# Mutating an antibody Fv against ribonuclease VapC

The target is ribonuclease VapC from Spirochaetales, a member of a family of bacterial toxins that cleave RNA. The site spans its N-terminus, parts of several helices, and the neighboring loops and strands. All structures and outcomes here are model predictions, and none comes from an experiment.

Target sequence: MEYLCDTNVVGELMRREPDPRLLQWFRTMDRVFISVITVEETLFGLRRKGLVHKEAWFRRFLLGAAEVVPVDGETAAWAGERRGEHAAAGMTRTQADALIAACAWRRGLVVATRNVRDFEGYGLPVFNPFDQR

Starting antibody: VH: EVQLQESGPSLVKPSQTLSLTCSVTGDSVTNHSWSWIRKFPGNKLEYMGYISRFGVPLYHPSLKSRISITRDTSKNQYYLQLNSVTTEDTATYYCASRQKPVWGAGTTVTVSS VL: DIVLTQSPATLSVTPGDSVSLSCRASQSIRKNLHWYQQKSHESPRLLIKYASERASGIPSRFSGSGSGTDFTLSINSVETEDFGMYFCQQNYGRIWTFGGGTKLEIK

Backbone model:
Amino acid sequence: MEYLCDTNVVGELMRREPDPRLLQWFRTMDRVFISVITVEETLFGLRRKGLVHKEAWFRRFLLGAAEVVPVDGETAAWAGERRGEHAAAGMTRTQADALIAACAWRRGLVVATRNVRDFEGYGLPVFNPFDQR
Amino acid sequence: EVQLQESGPSLVKPSQTLSLTCSVTGDSVTNHSWSWIRKFPGNKLEYMGYISRFGVPLYHPSLKSRISITRDTSKNQYYLQLNSVTTEDTATYYCASRQKPVWGAGTTVTVSS
Amino acid sequence: DIVLTQSPATLSVTPGDSVSLSCRASQSIRKNLHWYQQKSHESPRLLIKYASERASGIPSRFSGSGSGTDFTLSINSVETEDFGMYFCQQNYGRIWTFGGGTKLEIK
Repeated sequence: MEYLCDTNVVGELMRREPDPRLLQWFRTMDRVFISVITVEETLFGLRRKGLVHKEAWFRRFLLGAAEVVPVDGETAAWAGERRGEHAAAGMTRTQADALIAACAWRRGLVVATRNVRDFEGYGLPVFNPFDQR
Repeated sequence: EVQLQESGPSLVKPSQTLSLTCSVTGDSVTNHSWSWIRKFPGNKLEYMGYISRFGVPLYHPSLKSRISITRDTSKNQYYLQLNSVTTEDTATYYCASRQKPVWGAGTTVTVSS
Repeated sequence: DIVLTQSPATLSVTPGDSVSLSCRASQSIRKNLHWYQQKSHESPRLLIKYASERASGIPSRFSGSGSGTDFTLSINSVETEDFGMYFCQQNYGRIWTFGGGTKLEIK
């Protein structure tokens, strides 16, 4: 089973001392996936704060541990349809989260996130690597 | 660009240990998970197992009693050992990355007395 | 093990023909099905990843479809360089499995 990590999971992995439950789970993975949206969000946050060492780590992460999932026309269409359906039902979703979910849908991946509720309702399997009772 | 090259004997006698080396260039052996795959006469492919980015192996259950996959980070190589071979282990053996669609050229090993 | 069954075992065609190759999985593997080409004395070459995404540098005459258990590789207007073996491969499990192959040969 393979996982697409949301932006916050990637952010935690870059910490000096990541949550030990996340790190234990991550060390069982030979690779993980991230959306191209997460690439943009992560580099934006790192450049905004001038975090040069974390940027170097992230680029090595992209070279080896992570596979980037692009947004093609089919991915974008699915994201728009699901986000529109949720909005019509009174549930506001961010564009970024909808596109991240669509990347997971496109590749048949499990969404790994701390915020399970942000990804419920897409018909995708969702896993919280921080919650290992 | 990651490149892989298998090396080792082309002939091994039954009951001996088959030992193969995969040399990795273009990235660190610790930045990927690495597979051994073999193709039998008749074109059947079998996934033998892998070693993770963290040096932890995982083996196909049918081979678990006689297979070992290890790596040497200083030489940028990883290895296959297959104990107690029989003529049914005659195959072309490939190394491959689990992260990138990159395979070695393959090395043919014949198990014969 | 997740068994992948490819059919037909052999396709004999004339260049310019269009063909479809089938791969069926013994259980749902979602979109975790990939197609490889292997010519004699060469390493396998990835054509299609995740059922329908062309790998980098693969001509548009190659396309893939399917999800769950039934998958198809299509080649529109076969060219002479397309003859060889085609394998499907799953990575839904950590232990990969491969189909038995389809040989595409000149009629």

Numbering is sequential along each chain. Heavy-chain and light-chain residues belong to the antibody. Each variant is made from and compared with the reference, the best design so far, which is initially the starting antibody.

## The target's Asp30 loop and Arg107 helix

Problem 1. Heavy-chain Ser33 grazes target Asp30, and light-chain Lys49 sits near the similarly charged target Arg107. Is any binding penalty predicted from heavy-chain S33D/light-chain K49L?

Solution. Yes, a large one, and the variant has no reliable placement on the target. An aspartate beside Asp30 may be repelled, but the effects of the two mutations cannot be separated.

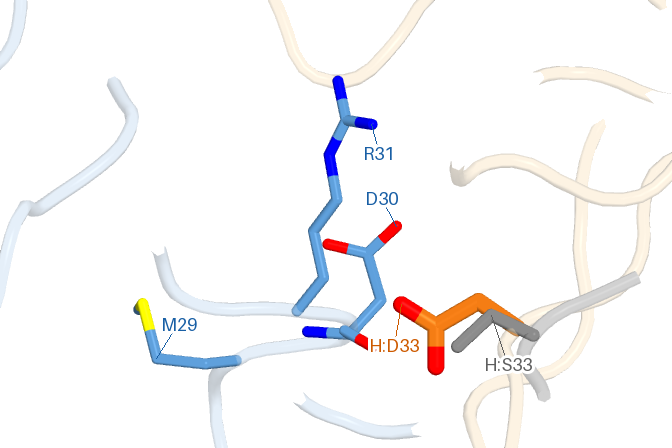
Heavy-chain S33D is overlaid on the earlier pose, with the old side chain gray, the new one orange, and target Met29, Asp30 and Arg31 blue. Here and below, any dashes link polar atoms that lie close in one sampled model; the text counts only contacts that most of the models share.

Problem 2. Heavy-chain Leu58 in CDR-H2 has no stable target contact, while Arg98 in CDR-H3 forms a salt bridge with target Asp30. If the antibody carried L58Y/R98N, would predicted binding get stronger?

Solution. Yes, and this variant becomes the reference. Tyr58 makes no lasting contact either, and Asn98 only brushes target Arg31. Heavy-chain Tyr50 gains a hydrogen bond to Asp30, while heavy-chain Gln99 loses its bond to that residue's backbone and light-chain Glu53 loses its salt bridge with target Arg106. This variant alone cannot show which mutation helps.

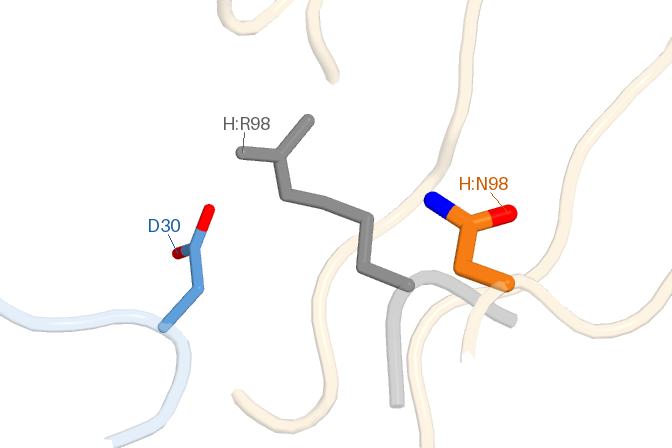
Heavy-chain R98N is shown beside target Asp30.

Problem 3. Light-chain Lys31 in CDR-L1 and Glu53 in CDR-L2 both rest against target Arg107, and Glu53 forms a salt bridge with it. If K31S/E53D were made, would modelled binding suffer?

Solution. Yes, it would. Asp53 keeps the salt bridge but lies near target Asp72, and Ser31 only skims target Arg106. Lost packing and charge repulsion may outweigh new heavy-chain hydrogen bonds to the backbone of target Met29 and Arg60, though neither mutation is tested alone.

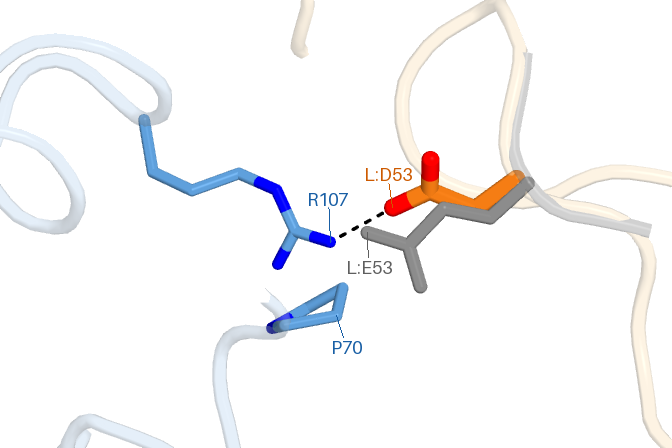
Light-chain E53D is shown in the new pose with target Pro70 and Arg107.

## The heavy-chain loops

Problem 4. Heavy-chain Arg53 in CDR-H2 hydrogen-bonds to the backbone of target Asp30 and lies against target Ala65. Say whether R53F raises predicted binding.

Solution. It doesn't; it lowers it. Phe53 contacts target Phe26 and Ala65, and the surrounding hydrogen bonds rearrange. The ring cannot donate arginine's hydrogen bond, which probably matters more than the added nonpolar contact.

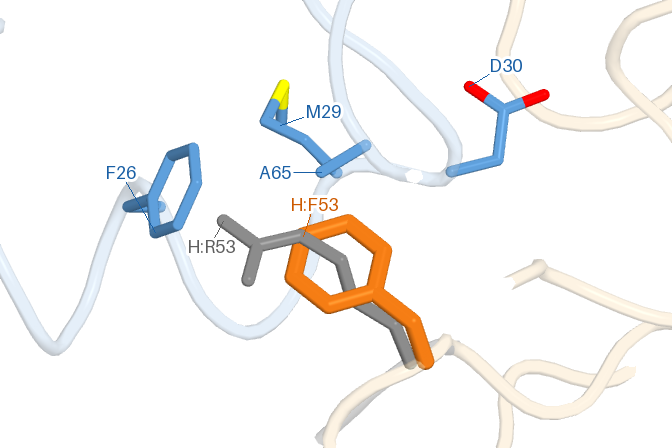
Heavy-chain R53F is shown in the new pose with target Phe26, Met29, Asp30 and Ala65.

Problem 5. Heavy-chain Asn98 lightly touches target Arg31. Is the N98D variant predicted to bind better than the reference, worse, or the same?

Solution. Far worse, and no dependable pose emerges. Although an acid might seem suited to Arg31, target Asp30 is also nearby and plausibly repels it.

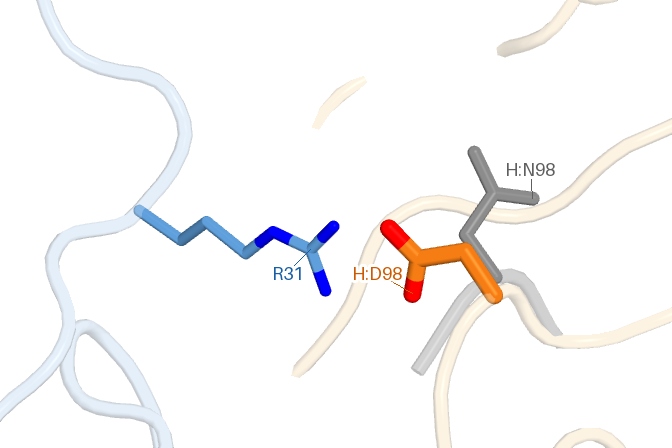
Heavy-chain N98D is overlaid on the earlier pose beside target Arg31.

Problem 6. Heavy-chain Tyr58 has no persistent contact with the target. Is any binding penalty expected from Y58I?

Solution. Yes, there is a penalty. Ile58 meets target Thr28 and the pose shifts. The heavy chain gains hydrogen bonds to the target backbone, but those from heavy-chain Tyr50 to target Asp30 and from light-chain Ser52 to target Arg106 disappear. Tyrosine at position 58 may help indirectly, by supporting the antibody's orientation.

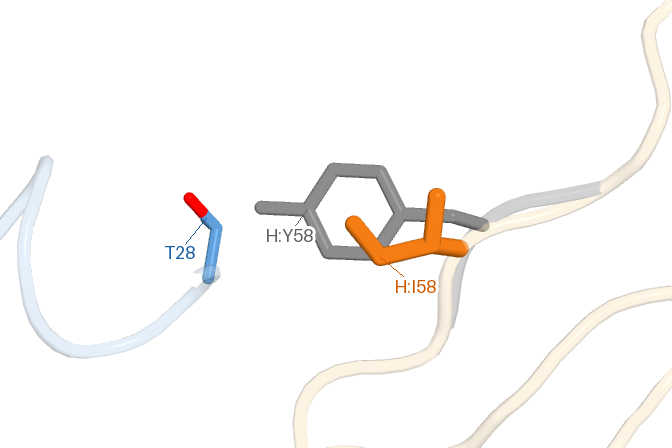
Heavy-chain Y58I is shown in the new pose beside target Thr28.

Problem 7. Heavy-chain Arg53 still contacts target Ala65 and the Asp30 backbone. If the antibody carried R53G, would computed binding get stronger?

Solution. No, it would weaken sharply, leaving no credible pose. Glycine offers neither the side-chain hydrogen bond nor the packing, and it may also loosen the loop.

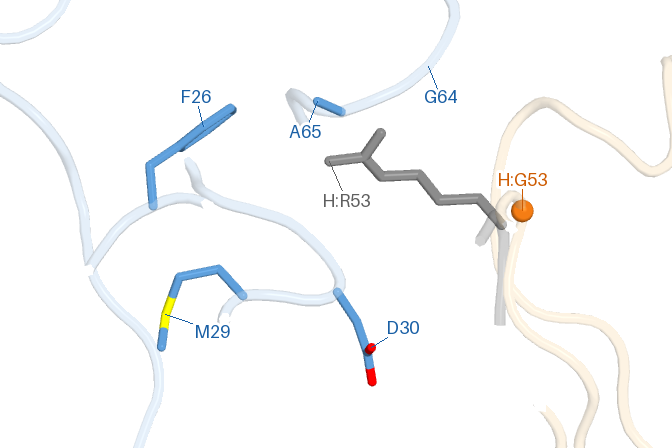
Heavy-chain R53G is overlaid on the earlier pose among target Phe26, Met29, Asp30, Gly64 and Ala65.

## CDR-L2, CDR-L3 and CDR-H2

Problem 8. Light-chain Ser52 in CDR-L2 hydrogen-bonds to target Arg106. If S52E were made, would predicted binding suffer?

Solution. Yes, it would. Glu52 lies against Arg106 and forms a salt bridge with it, but also approaches target Glu74. Repulsion from that acid may cost more than the new bridge returns.

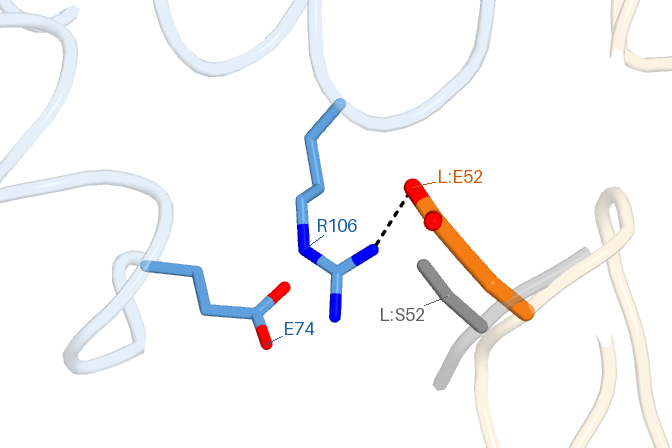
Light-chain S52E is shown with target Glu74 and Arg106.

Problem 9. Light-chain Arg94 in CDR-L3 forms a salt bridge with target Asp30 in the reference. Say whether R94H raises modelled binding.

Solution. It doesn't; it lowers it. His94 just reaches target Met1, the bridge is gone and the pose shifts. Histidine, shorter and mostly neutral, is probably a poorer partner for Asp30.

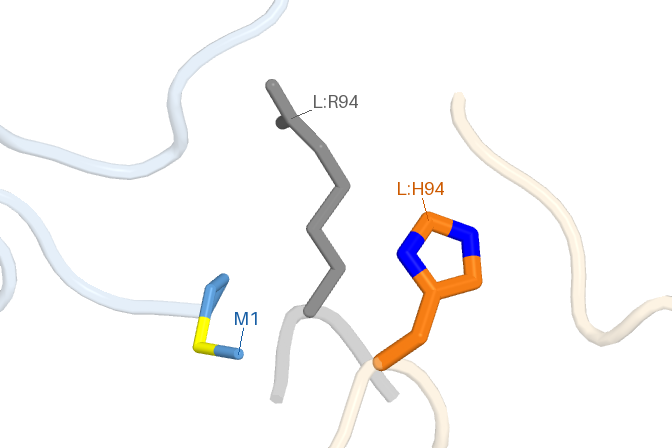
Light-chain R94H is shown in the new pose beside target Met1.

Problem 10. Heavy-chain Arg53 bonds to the target's Asp30 backbone and leans on its Ala65. Is the R53Y variant expected to bind better than the reference, worse, or the same?

Solution. Far worse. Tyr53 settles against target Gly64 and Ala65 without the backbone bond, which again suggests that a ring cannot replace arginine here. The contacts do not explain why tyrosine costs more than phenylalanine.

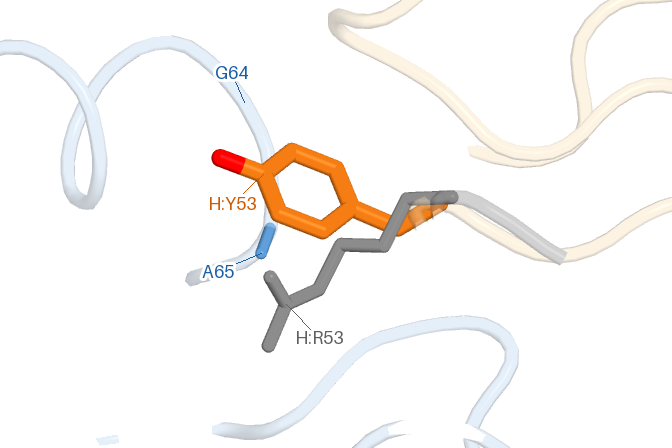
Heavy-chain R53Y is shown in the new pose with target Gly64 and Ala65.

Problem 11. Light-chain Tyr50 in CDR-L2 lies against target Arg107. Is any binding penalty predicted from Y50W?

Solution. Yes, a large one. Trp50 touches target Phe33 and Leu109 as well as Arg107, but light-chain Ser52 loses its hydrogen bond to target Arg106, and heavy-chain Tyr50 loses its bond to target Asp30. The larger ring, lacking tyrosine's hydroxyl, may fit this partly polar surface poorly.

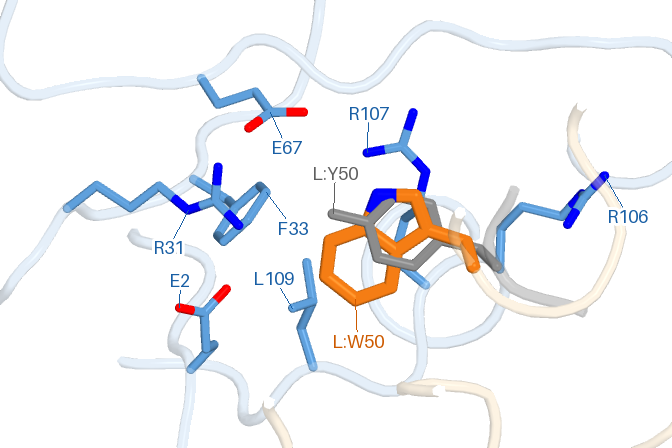
Light-chain Y50W is shown among target Glu2, Arg31, Phe33, Glu67, Arg106, Arg107 and Leu109.

## Around target Asp30 and Arg31

Problem 12. Heavy-chain Asn98 makes only glancing contact with target Arg31. If the antibody carried N98R, would predicted binding get stronger?

Solution. Yes, and this variant becomes the reference. Arg98 restores the salt bridge with target Asp30, and light-chain Tyr50 gains a hydrogen bond to target Glu2. Charge likely explains the order at position 98: positive arginine, then neutral asparagine, then negative aspartate.

The design now differs from the start only by heavy-chain L58Y, so that mutation accounts for the gain in Problem 2, although no direct contact explains it.

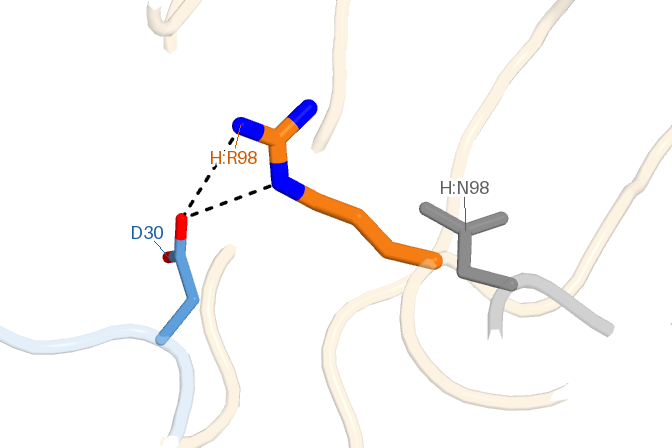
Heavy-chain N98R is shown beside target Asp30.

Problem 13. In this reference, heavy-chain Gln99 in CDR-H3 hydrogen-bonds to the backbone of target Asp30. It also touches target Arg31 and bonds to it through its own backbone. If Q99T were made, would computed binding suffer?

Solution. No, it would improve, making this variant the reference. Thr99 keeps the bond to Arg31 and nestles against both target residues. Heavy-chain Arg53 gains a hydrogen bond to the backbone of target Met29, while heavy-chain Tyr50 loses its bond and packing with Asp30. The compact, branched threonine may fit this loop more closely.

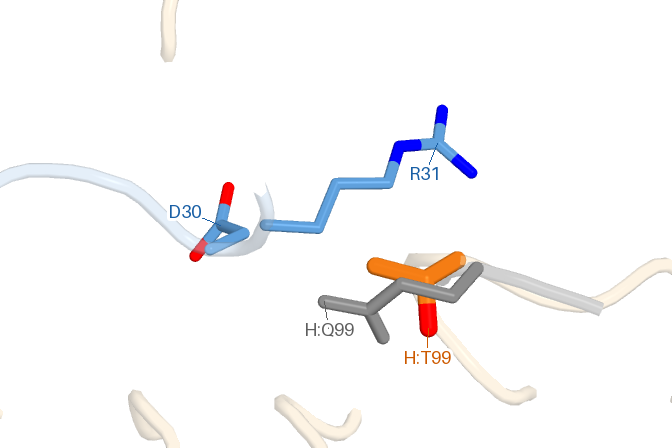
Heavy-chain Q99T is shown with target Asp30 and Arg31.

Problem 14. Heavy-chain Tyr50 in CDR-H2 now only grazes target Asp30. Say whether Y50G raises predicted binding.

Solution. It doesn't; predicted binding is about level, and the reference stays. Gly50 has no stable target contact, so the ring apparently contributes little in this design.

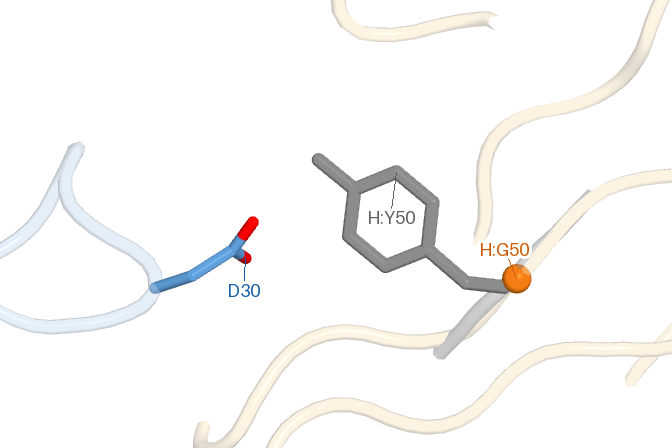
Heavy-chain Y50G is shown beside target Asp30.

## The surfaces near target Gly64 and Glu2

Problem 15. Heavy-chain Asn31 in CDR-H1 brushes target Gly64. Is the N31Y variant predicted to bind better than the reference, worse, or the same?

Solution. About the same, so the mutation is not kept. Tyr31 only skims target Gly64 and Ala65, probably too lightly to matter. Elsewhere, light-chain Lys31 gains a hydrogen bond to the backbone of target Arg106, and light-chain Tyr92 loses its backbone bond with target Met1.

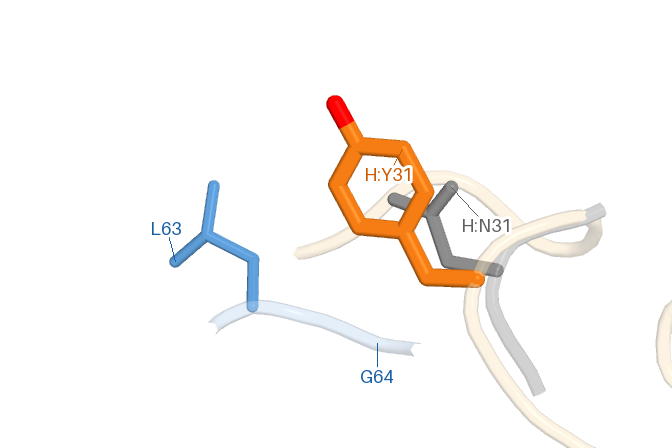
Heavy-chain N31Y is shown with target Leu63 and Gly64.

Problem 16. Light-chain Tyr50 now hydrogen-bonds to target Glu2 and Arg31 and rests against target Glu2, Phe33 and Arg107. Is any binding penalty expected from Y50D?

Solution. Yes, a large one. Asp50 forms a salt bridge with Arg107 but gives up the tyrosine's other contacts. Light-chain Lys31 also loses its hold on target Trp105 and Arg107, and heavy-chain Arg53 loses its bond to target Met29. Together with Y50W, this suggests that the position needs both a ring of moderate size and a hydroxyl.

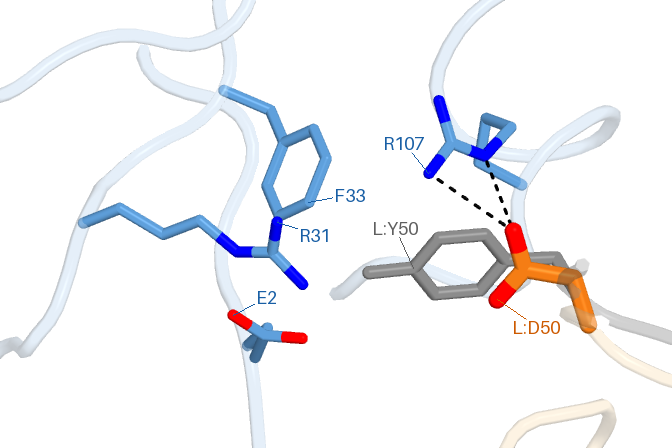
Light-chain Y50D is shown with target Glu2, Arg31, Phe33 and Arg107.

## The whole interface

The best design is the variant from Problem 13, which carries heavy-chain L58Y/Q99T. It is predicted to bind far better than the starting antibody, and its interface is modelled with confidence.

Final antibody: VH: EVQLQESGPSLVKPSQTLSLTCSVTGDSVTNHSWSWIRKFPGNKLEYMGYISRFGVPYYHPSLKSRISITRDTSKNQYYLQLNSVTTEDTATYYCASRTKPVWGAGTTVTVSS VL: DIVLTQSPATLSVTPGDSVSLSCRASQSIRKNLHWYQQKSHESPRLLIKYASERASGIPSRFSGSGSGTDFTLSINSVETEDFGMYFCQQNYGRIWTFGGGTKLEIK

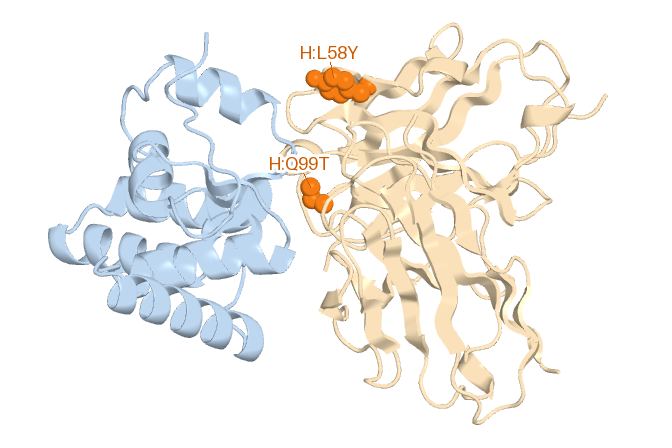
The final complex shows the target in pale blue and the antibody in pale orange, with the heavy-chain L58Y/Q99T side chains as orange spheres.

The predictions favor positive charge and hydrogen-bond donors around the target loop from Met29 to Arg31. Heavy-chain Arg53 bonds to its backbone, heavy-chain Arg98 pairs with Asp30, and a compact threonine at heavy-chain 99 fits against Asp30 and Arg31. Arginine is also preferred to histidine at light-chain 94. Tyrosine is favored over leucine and isoleucine at heavy-chain 58, despite having no stable target contact.

Across the rest of the site, the predictions favor tyrosine at light-chain 50, where it combines hydrogen bonds to target Glu2 and Arg31 with packing against target Phe33 and Arg107. They also prefer a small, neutral serine at light-chain 52, and light-chain Lys31 and Glu53, which are tested only as a pair. Heavy-chain positions 31 and 50 each tolerate the one replacement tried.

The changes to avoid, by these predictions, are aromatic rings or glycine at heavy-chain 53, tryptophan or aspartate at light-chain 50, and new acids near the target's own acids, even where a target arginine offers a salt bridge.